# Side-chain substitutions in a nanobody against a TfoX domain protein

The target is a TfoX N-terminal domain-containing protein from Planctomycetota.

Target sequence: MPYDEQLASRVRGLLQRRRGITEKKMFGGIAFLHHGNMVVGVSRDRLMVRVGLDAYEEALQEENVREFDFTGRPMRGWVVVEEPGLVHFEAVKDWTDRAFKFVQTLPKT

Starting nanobody, numbered sequentially along the chain: QLQLVESGGGLVQAGGSMRLSCAASRNVDDLFVGWHRQAPGKQRELVAKIEGGGTDYADSVKGRFTISRDNTKNTVYLQMNSLKVEDTAVYYCAAFDFPRGNLYWGQGTQVTVSS

Predicted structure:
């Protein structure tokens, strides 16, 4: 299995009671979407988090956070949280809540 | 919309090589791109992807397969070397529009490796 099923299960639990959540498998990972906008994704033991442009630079300064770069350049408004930053449930919850709060500001797709 | 069309599949002897192509109907520079395969009676599995500034491969194909792309032709490639009978499968090109969560699949191309 290319993504951490336990991490995905934690994210699913955090999101499953919220309206408009769907899941899609993607390239060895799993994405969680709210009304067609991606909130978070899990790839291997990492969490891909949509924080938005306003929160982006501050989020990048946090421990275990790096740029999300999938085409050879950073995708602004997105960060990757590495496994040491995801050890505690509350950290996963905090990142998921931050992403969900941002995504709620986006138009439905 | 995005259309993906695979080509280059066919019959090849074990130990041989084959190159698959995936033509995209428009630019895919901002998308995740990769190849999956589905052998008879098995689930579709990721074979290779382009991620960040690099590539990633299933363990079963590392060192034998190489993914690449030519953005000027909107084309993604899979070079398959040292082919084995167990590589026999339908190979699918895929692309993922990360911000919108849209996943696009090609129709697939059959690769058959004979001993």
């Amino acid at each position: 299995m290319p993504y951490d099923e336990q991490l995905a299960s934690r994210v699913r639990g955090l999101l499953q009671r919220r309206r408009g959540i769907t899941e899609k498998k993607m390239f060895g990972g799993i994405a969680f979407l709210h009304h067609g906008n991606m909130v978070v994704g899990v790839s291997r033991d990492r969490l891909m988090v949509r924080v938005g442009l306003d929160a982006y630079e501050e989020a990048l300064q946090e421990e275990n956070v790096r740029e999300f770069d999938f085409t050879g350049r950073p995708m602004r408004g997105w960060v990757v949280v590495e496994e040491p930053g995801l050890v505690h449930f509350e950290a996963v919850k905090d990142w998921t809540d931050r992403a969900f709060k941002f995504v709620q500001t986006l138009p439905k797709t | 919309q995005l259309q993906l069309v695979e080509s280059g599949g066919g019959l090849v002897q074990a130990g041989g090589s084959m190159r698959l192509s995936c033509a995209a109907s428009r630019n895919v520079d901002d998308l995740f791109v990769g190849w999956h395969r589905q052998a008879p009676g098995k689930q579709r599995e990721l074979v290779a992807k382009i991620e960040g500034g690099g590539t990633d491969y299933a363990d079963s194909v590392k060192g034998r397969f190489t993914i690449s792309r030519d953005n000027t032709k909107n084309t993604v490639y899979l070079q398959m070397n040292s082919l084995k009978v167990e590589d026999t499968a339908v190979y699918y090109c895929a692309a993922f529009d990360f911000p919108r969560g849209n996943l696009y699949w090609g129709q697939g191309t059959q690769v058959t490796v004979s001993s």

All structures and effects on binding described here come from computation rather than experiment.

Mutant 1. Changing nanobody Asp30 to Gly, Gly52 to Ala and Phe96 to Tyr is computed to be unfavorable. In the parent sequence, Phe96 in CDR3 rests against target Met26 and Phe27, while Gly52 in CDR2 forms backbone hydrogen bonds with target Asp69 and Phe70. Asp30 only grazes the target. The mutant cannot be placed reliably, so its contacts are unknown, and the starting nanobody remains the parent.

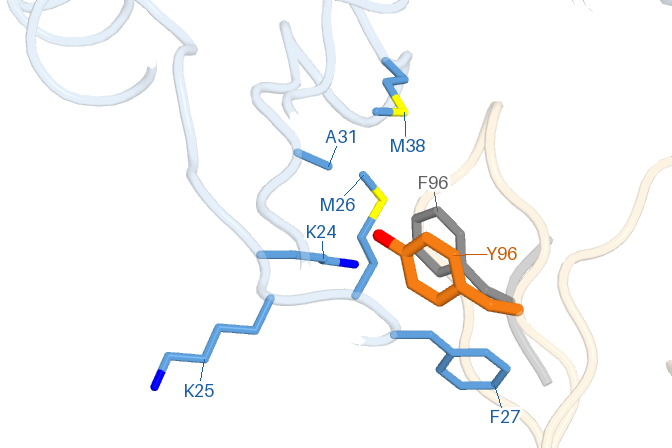
Phe96 to Tyr near target Met26, Phe27 and Met38, with the old side chain gray, the new one orange and target residues blue. Throughout, dashed lines are the polar contacts of just the one model drawn; a bond that most other predictions lack is treated as absent in the text.

Mutant 2. Val33 to Phe, Asp56 to Trp and Ala94 to Met are together computed to be strongly unfavorable. In the parent, Asp56 forms a salt bridge with target Arg44, Ala94 lies against target Phe27, and Val33 brushes the same residue. No dependable complex emerges. Lost charge pairing and crowding around target Phe27 are both plausible causes.

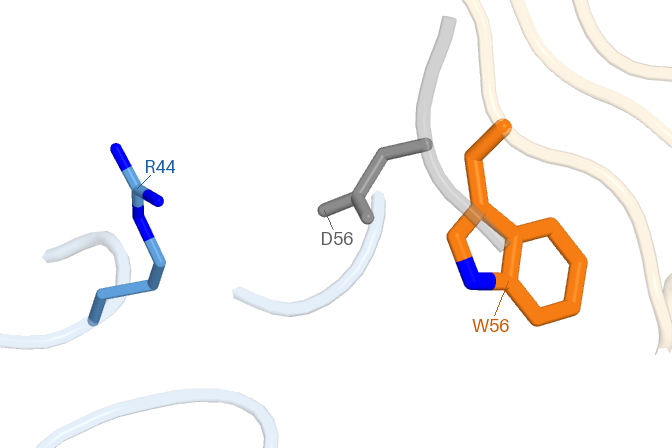
Asp56 to Trp beside target Arg44.

Mutant 3. The CDR1 pair Leu31 to Tyr and Gly34 to Ala is computed to be favorable and becomes the parent sequence. Gly34 scarcely reaches target Phe27, whereas alanine sits against it, suggesting that the methyl group fills a gap beside the ring. Position 31 stays peripheral, shifting from target Thr71 to Phe70. Elsewhere, nanobody Lys49 and Glu51 gain hydrogen bonds to target Ser43, and Gly52 loses its bond to target Phe70. Neither substitution can be credited alone.

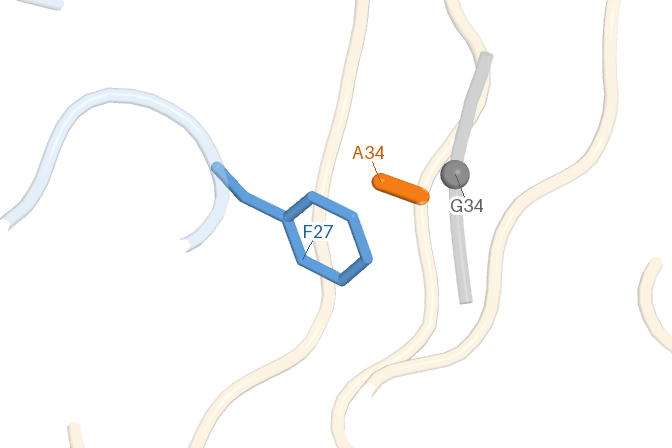
Gly34 to Ala beside target Phe27.

Mutant 4. With Phe32 to Leu, Phe96 to Trp and Leu103 to Thr, the change is computed to be favorable, and all three pass into the parent sequence. Trp96 keeps the contacts with target Met26 and Phe27 and extends to Lys24, Lys25, Ala31 and Met38. The smaller Leu32 retains target Met26 and Phe27 but gives up Met48, Phe68 and Phe70. Thr103 still meets target Phe27, which gains packing from nanobody Trp105 and loses it from Lys49. The broad indole probably helps by covering more nonpolar surface, although its effect is not isolated.

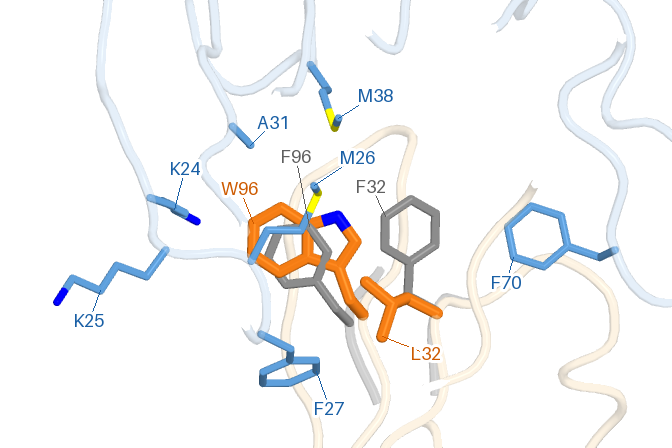
Phe96 to Trp and Phe32 to Leu among target Lys24 through Phe27, Ala31, Met38 and Phe70.

Mutant 5. Combining Glu51 to Tyr with Trp96 to Phe is computed to be highly unfavorable. Glu51 forms a salt bridge with target Arg46 and a hydrogen bond with target Ser43. Tyrosine makes neither and lies against target Phe70 and Met75 instead, while Phe96 reaches only target Met26 and Phe27. The new nonpolar contacts apparently cannot replace the polar pairing and the indole's reach.

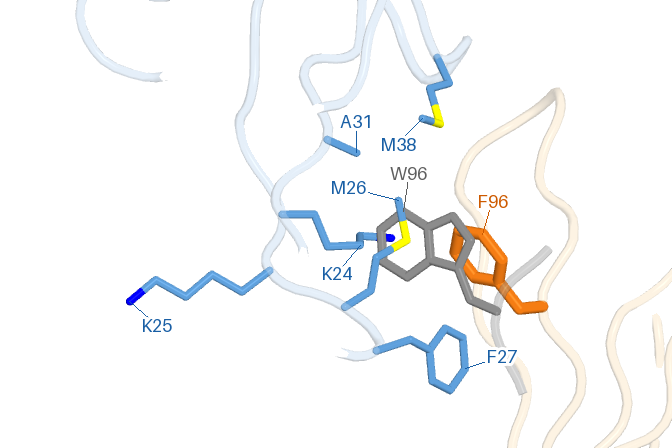
Trp96 to Phe near target Lys24 through Phe27, Ala31 and Met38.

Mutant 6. The set Asp56 to Met, Tyr57 to Met and Thr103 to Ile is computed to be strongly unfavorable. In the parent, Asp56 meets target Met1 and Arg44, Tyr57 skims both, and Thr103 touches target Phe27. Neutral methionine cannot keep the salt bridge at position 56, which may contribute, but the modelled complex is too uncertain to interpret.

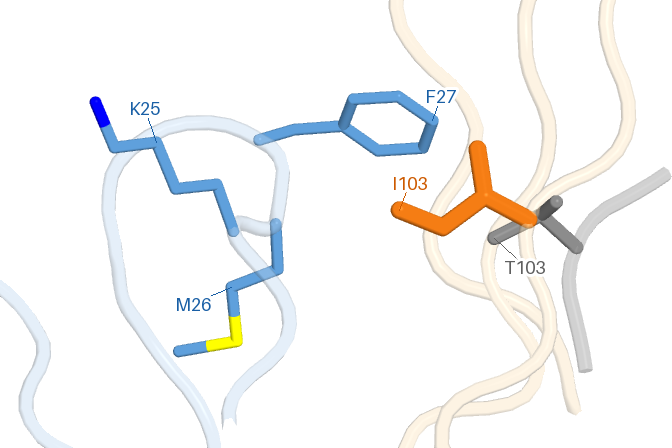
Thr103 to Ile near target Lys25, Met26 and Phe27.

Mutant 7. Asp56 to Asn, paired with Trp96 to Phe, is computed to be unfavorable. Asparagine preserves the contact with target Met1 but loses the salt bridge to Arg44, and Phe96 withdraws from target Lys24, Lys25, Ala31 and Met38. Mutant 5 shares Phe96 and fares worse, suggesting that tyrosine at 51 costs more than this conservative change at 56.

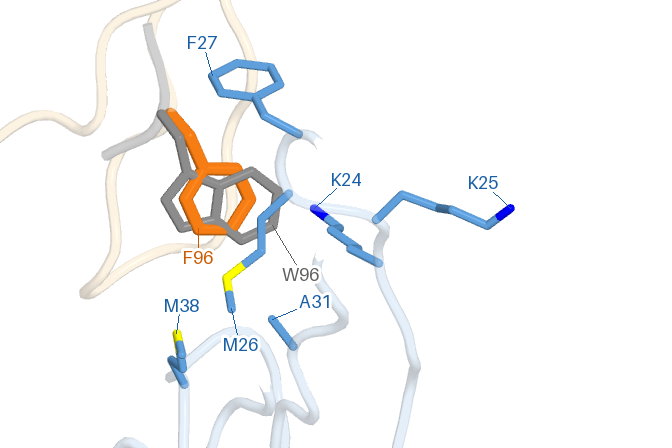
Trp96 to Phe with target Lys24, Met26, Phe27 and Met38.

Mutant 8. Substituting Gly52 to Asp and Arg100 to Tyr is computed to be very unfavorable. Gly52 lies at the edge of the target's Phe68 to Phe70 loop, and Arg100 touches target Thr109. An aspartate could be repelled by target Asp69, but with no trustworthy arrangement for the mutant, this remains conjecture.

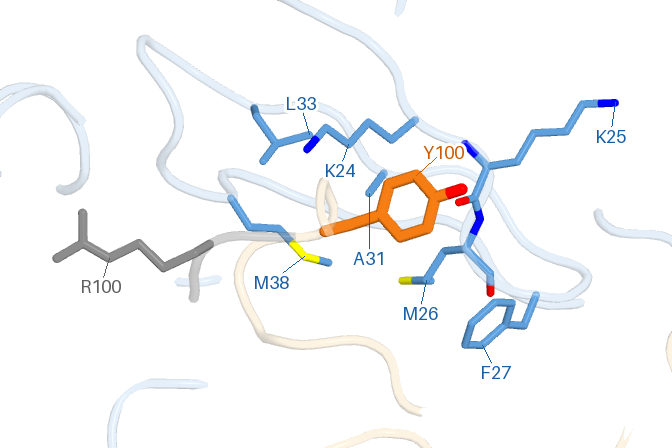
Arg100 to Tyr, overlaid on the parent's pose, near target Lys24, Leu33 and Met38.

Mutant 9. For Tyr31 to Phe, Gly53 to Thr and Tyr57 to Ile, the result is computed to be strongly unfavorable. Position 31 still grazes target Phe70, position 53 keeps its backbone hydrogen bond to target Asp69, and position 57 loses only marginal contacts. Farther away, nanobody Phe98 parts from target Trp78, and nanobody Trp105 from target Phe27. These modest shifts do not readily explain so large a penalty.

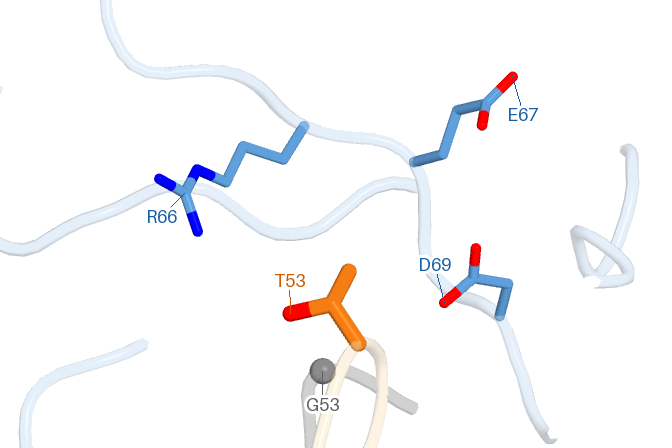
Gly53 to Thr near target Arg66, Glu67 and Asp69.

Mutant 10. Asp30 to Ile, Lys49 to Val and Trp96 to Ile are jointly computed to be highly unfavorable. Asp30 is peripheral, but Lys49 donates hydrogen bonds to target Ser43 and the backbone of target Phe27. Valine's side chain cannot do this, and isoleucine lacks the flat surface of Trp96. Either loss could explain why the mutant finds no well-defined position on the target.

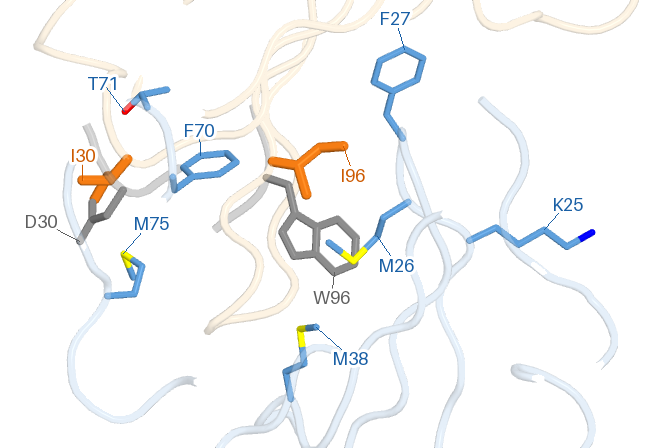
Trp96 to Ile and Asp30 to Ile with target Met26, Phe27, Met38, Phe70 and Met75.

Mutant 11. Introducing Asp29 to Ala, Glu51 to Tyr and Trp96 to Phe is computed to be strongly unfavorable. Position 29 stays on the fringe. Tyr51 trades the polar bonds with target Ser43 and Arg46 for contact with target Phe68 and Phe70, and Phe96 again covers less surface. The resemblance to mutant 5 points toward the shared substitutions.

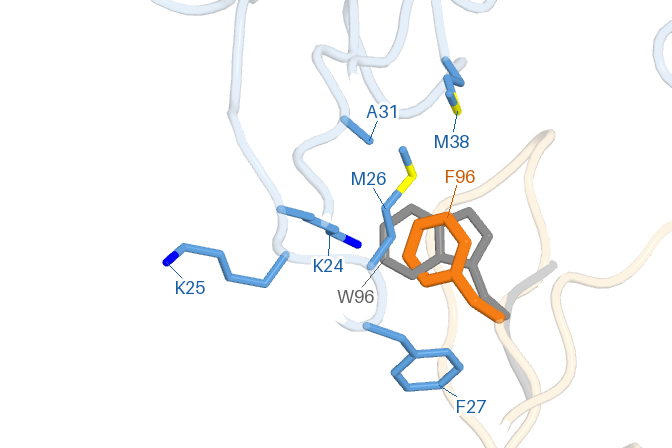
Trp96 to Phe beside target Met26, Phe27, Ala31 and Met38.

Mutant 12. The combination of Glu51 to Phe, Asp56 to Tyr and Trp96 to Phe is computed to be very unfavorable. It removes the carboxylates that pair with target Arg46 and Arg44, along with the indole. No reliable geometry results, but aromatic rings seem poor replacements for acids facing these arginines.

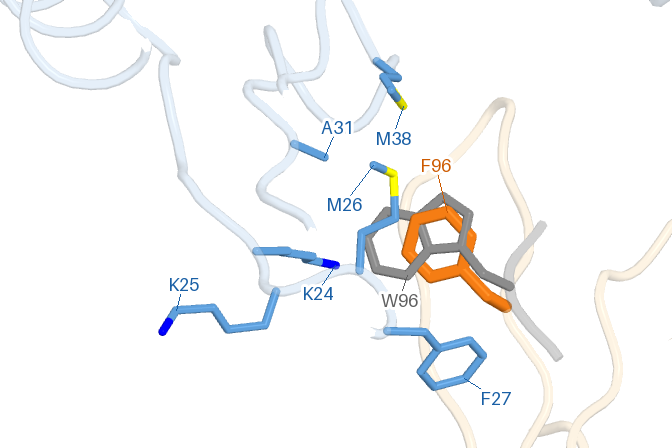
Trp96 to Phe alongside target Lys24 through Phe27 and Met38.

Mutant 13. Asp56 to Trp with Thr103 to Tyr is computed to be strongly unfavorable. Large rings replace compact residues that contact target Arg44 and Phe27, respectively, and the new contacts cannot be assigned. As with the other replacements of Asp56, lost charge may contribute, although crowding at 103 is also possible.

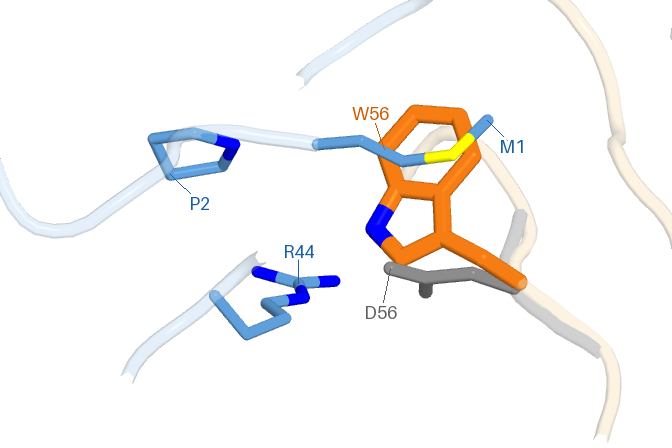
Asp56 to Trp, overlaid on the parent's pose, near target Met1, Pro2 and Arg44.

Mutant 14. Taken together, Lys49 to Leu, Ile50 to Ala and Trp96 to Val are computed to be highly unfavorable. Ile50 has only a glancing contact with target Phe70, and the mutant's placement is unresolved. As in mutant 10, losing the lysine's hydrogen bonds and the tryptophan's broad packing is a likely cause.

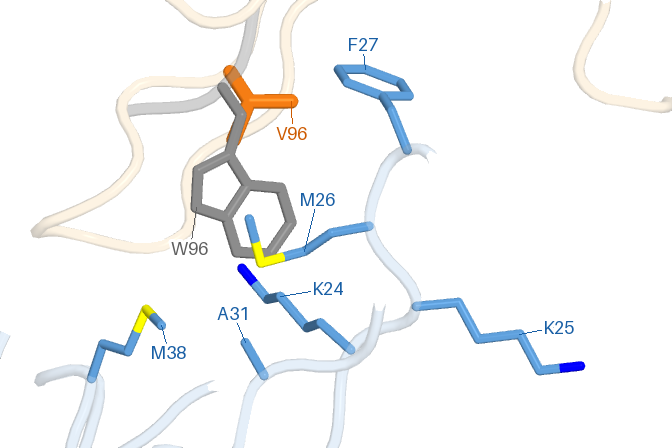
Trp96 to Val near target Met26, Phe27, Ala31 and Met38.

Mutant 15. Changing Leu32 to Ile, Gly52 to Ile and Trp96 to Gln is computed to be strongly unfavorable. Ile32 exchanges target Met26 for Phe70. Ile52 settles against target Phe68, Phe70 and Val80 and makes a backbone hydrogen bond to target Arg46, but nanobody Glu51 loses its salt bridge to that arginine. Gln96 bonds to the backbone of target Lys25 and Phe27 while giving up Ala31 and Met38. The added contacts appear to be worth less than those displaced.

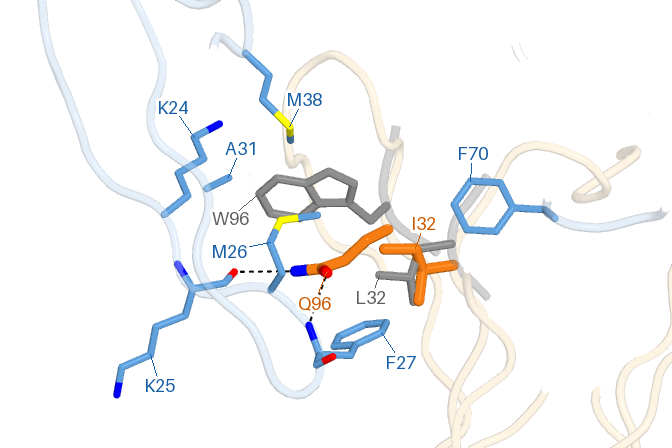
Trp96 to Gln and Leu32 to Ile among target Lys25, Met26, Phe27, Met38 and Phe70.

Mutant 16. The pair Tyr57 to Gln and Pro99 to Leu is computed to be very unfavorable. Pro99 rests on target Met75, and its backbone forms hydrogen bonds with target Met38 and Arg50. Leucine loses these and only skims the area, while nanobody Phe98 separates from target Trp78. Position 57 remains marginal. Proline's rigidity may hold CDR3 in shape, though every mutant that alters Tyr57 also fares badly.

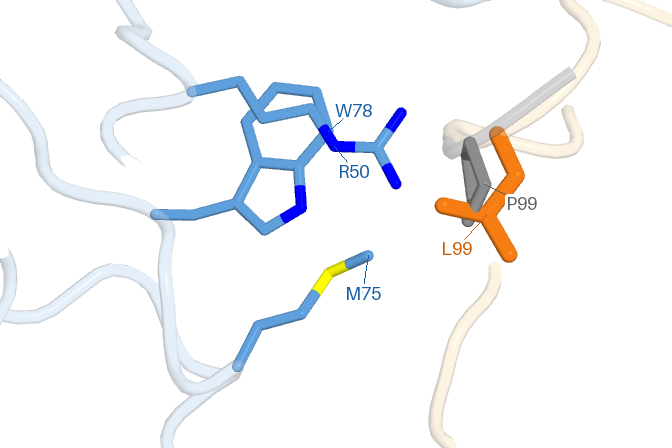
Pro99 to Leu near target Arg50, Met75 and Trp78.

The best design overall is mutant 4, which carries Leu31 to Tyr, Phe32 to Leu, Gly34 to Ala, Phe96 to Trp and Leu103 to Thr. It is computed to be far more favorable than the starting nanobody, and its interface is predicted with confidence.

Final sequence: QLQLVESGGGLVQAGGSMRLSCAASRNVDDYLVAWHRQAPGKQRELVAKIEGGGTDYADSVKGRFTISRDNTKNTVYLQMNSLKVEDTAVYYCAAWDFPRGNTYWGQGTQVTVSS

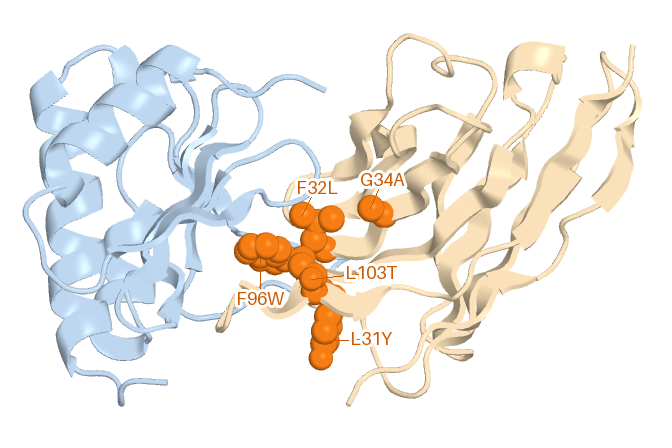
The whole final complex, with the target pale blue, the nanobody pale orange and side chains that differ from the start as orange spheres.

The predictions favor a binder that closely surrounds target Phe27. Small alanines at nanobody positions 34 and 94 line this pocket with Leu32, His36, Leu46, Thr103 and Trp105, while a broad tryptophan at 96 extends across target Met26 toward Met38. Nanobody Phe98 supplies an aromatic ring for the target's neighboring methionine-rich and aromatic surface, and Pro99 presents its backbone to target Met38 and Arg50.

In CDR2, the predictions favor polar complementarity: Lys49 to donate hydrogen bonds, acids at 51 and 56 to face target Arg46 and Arg44, and glycines at 52 and 53 beside the target's Asp69 loop. They argue against replacing these charges with hydrophobic bulk, enlarging the glycines, shrinking Trp96, or changing Tyr57 or Pro99. Because every mutant combines substitutions, each preference at a single position remains an inference.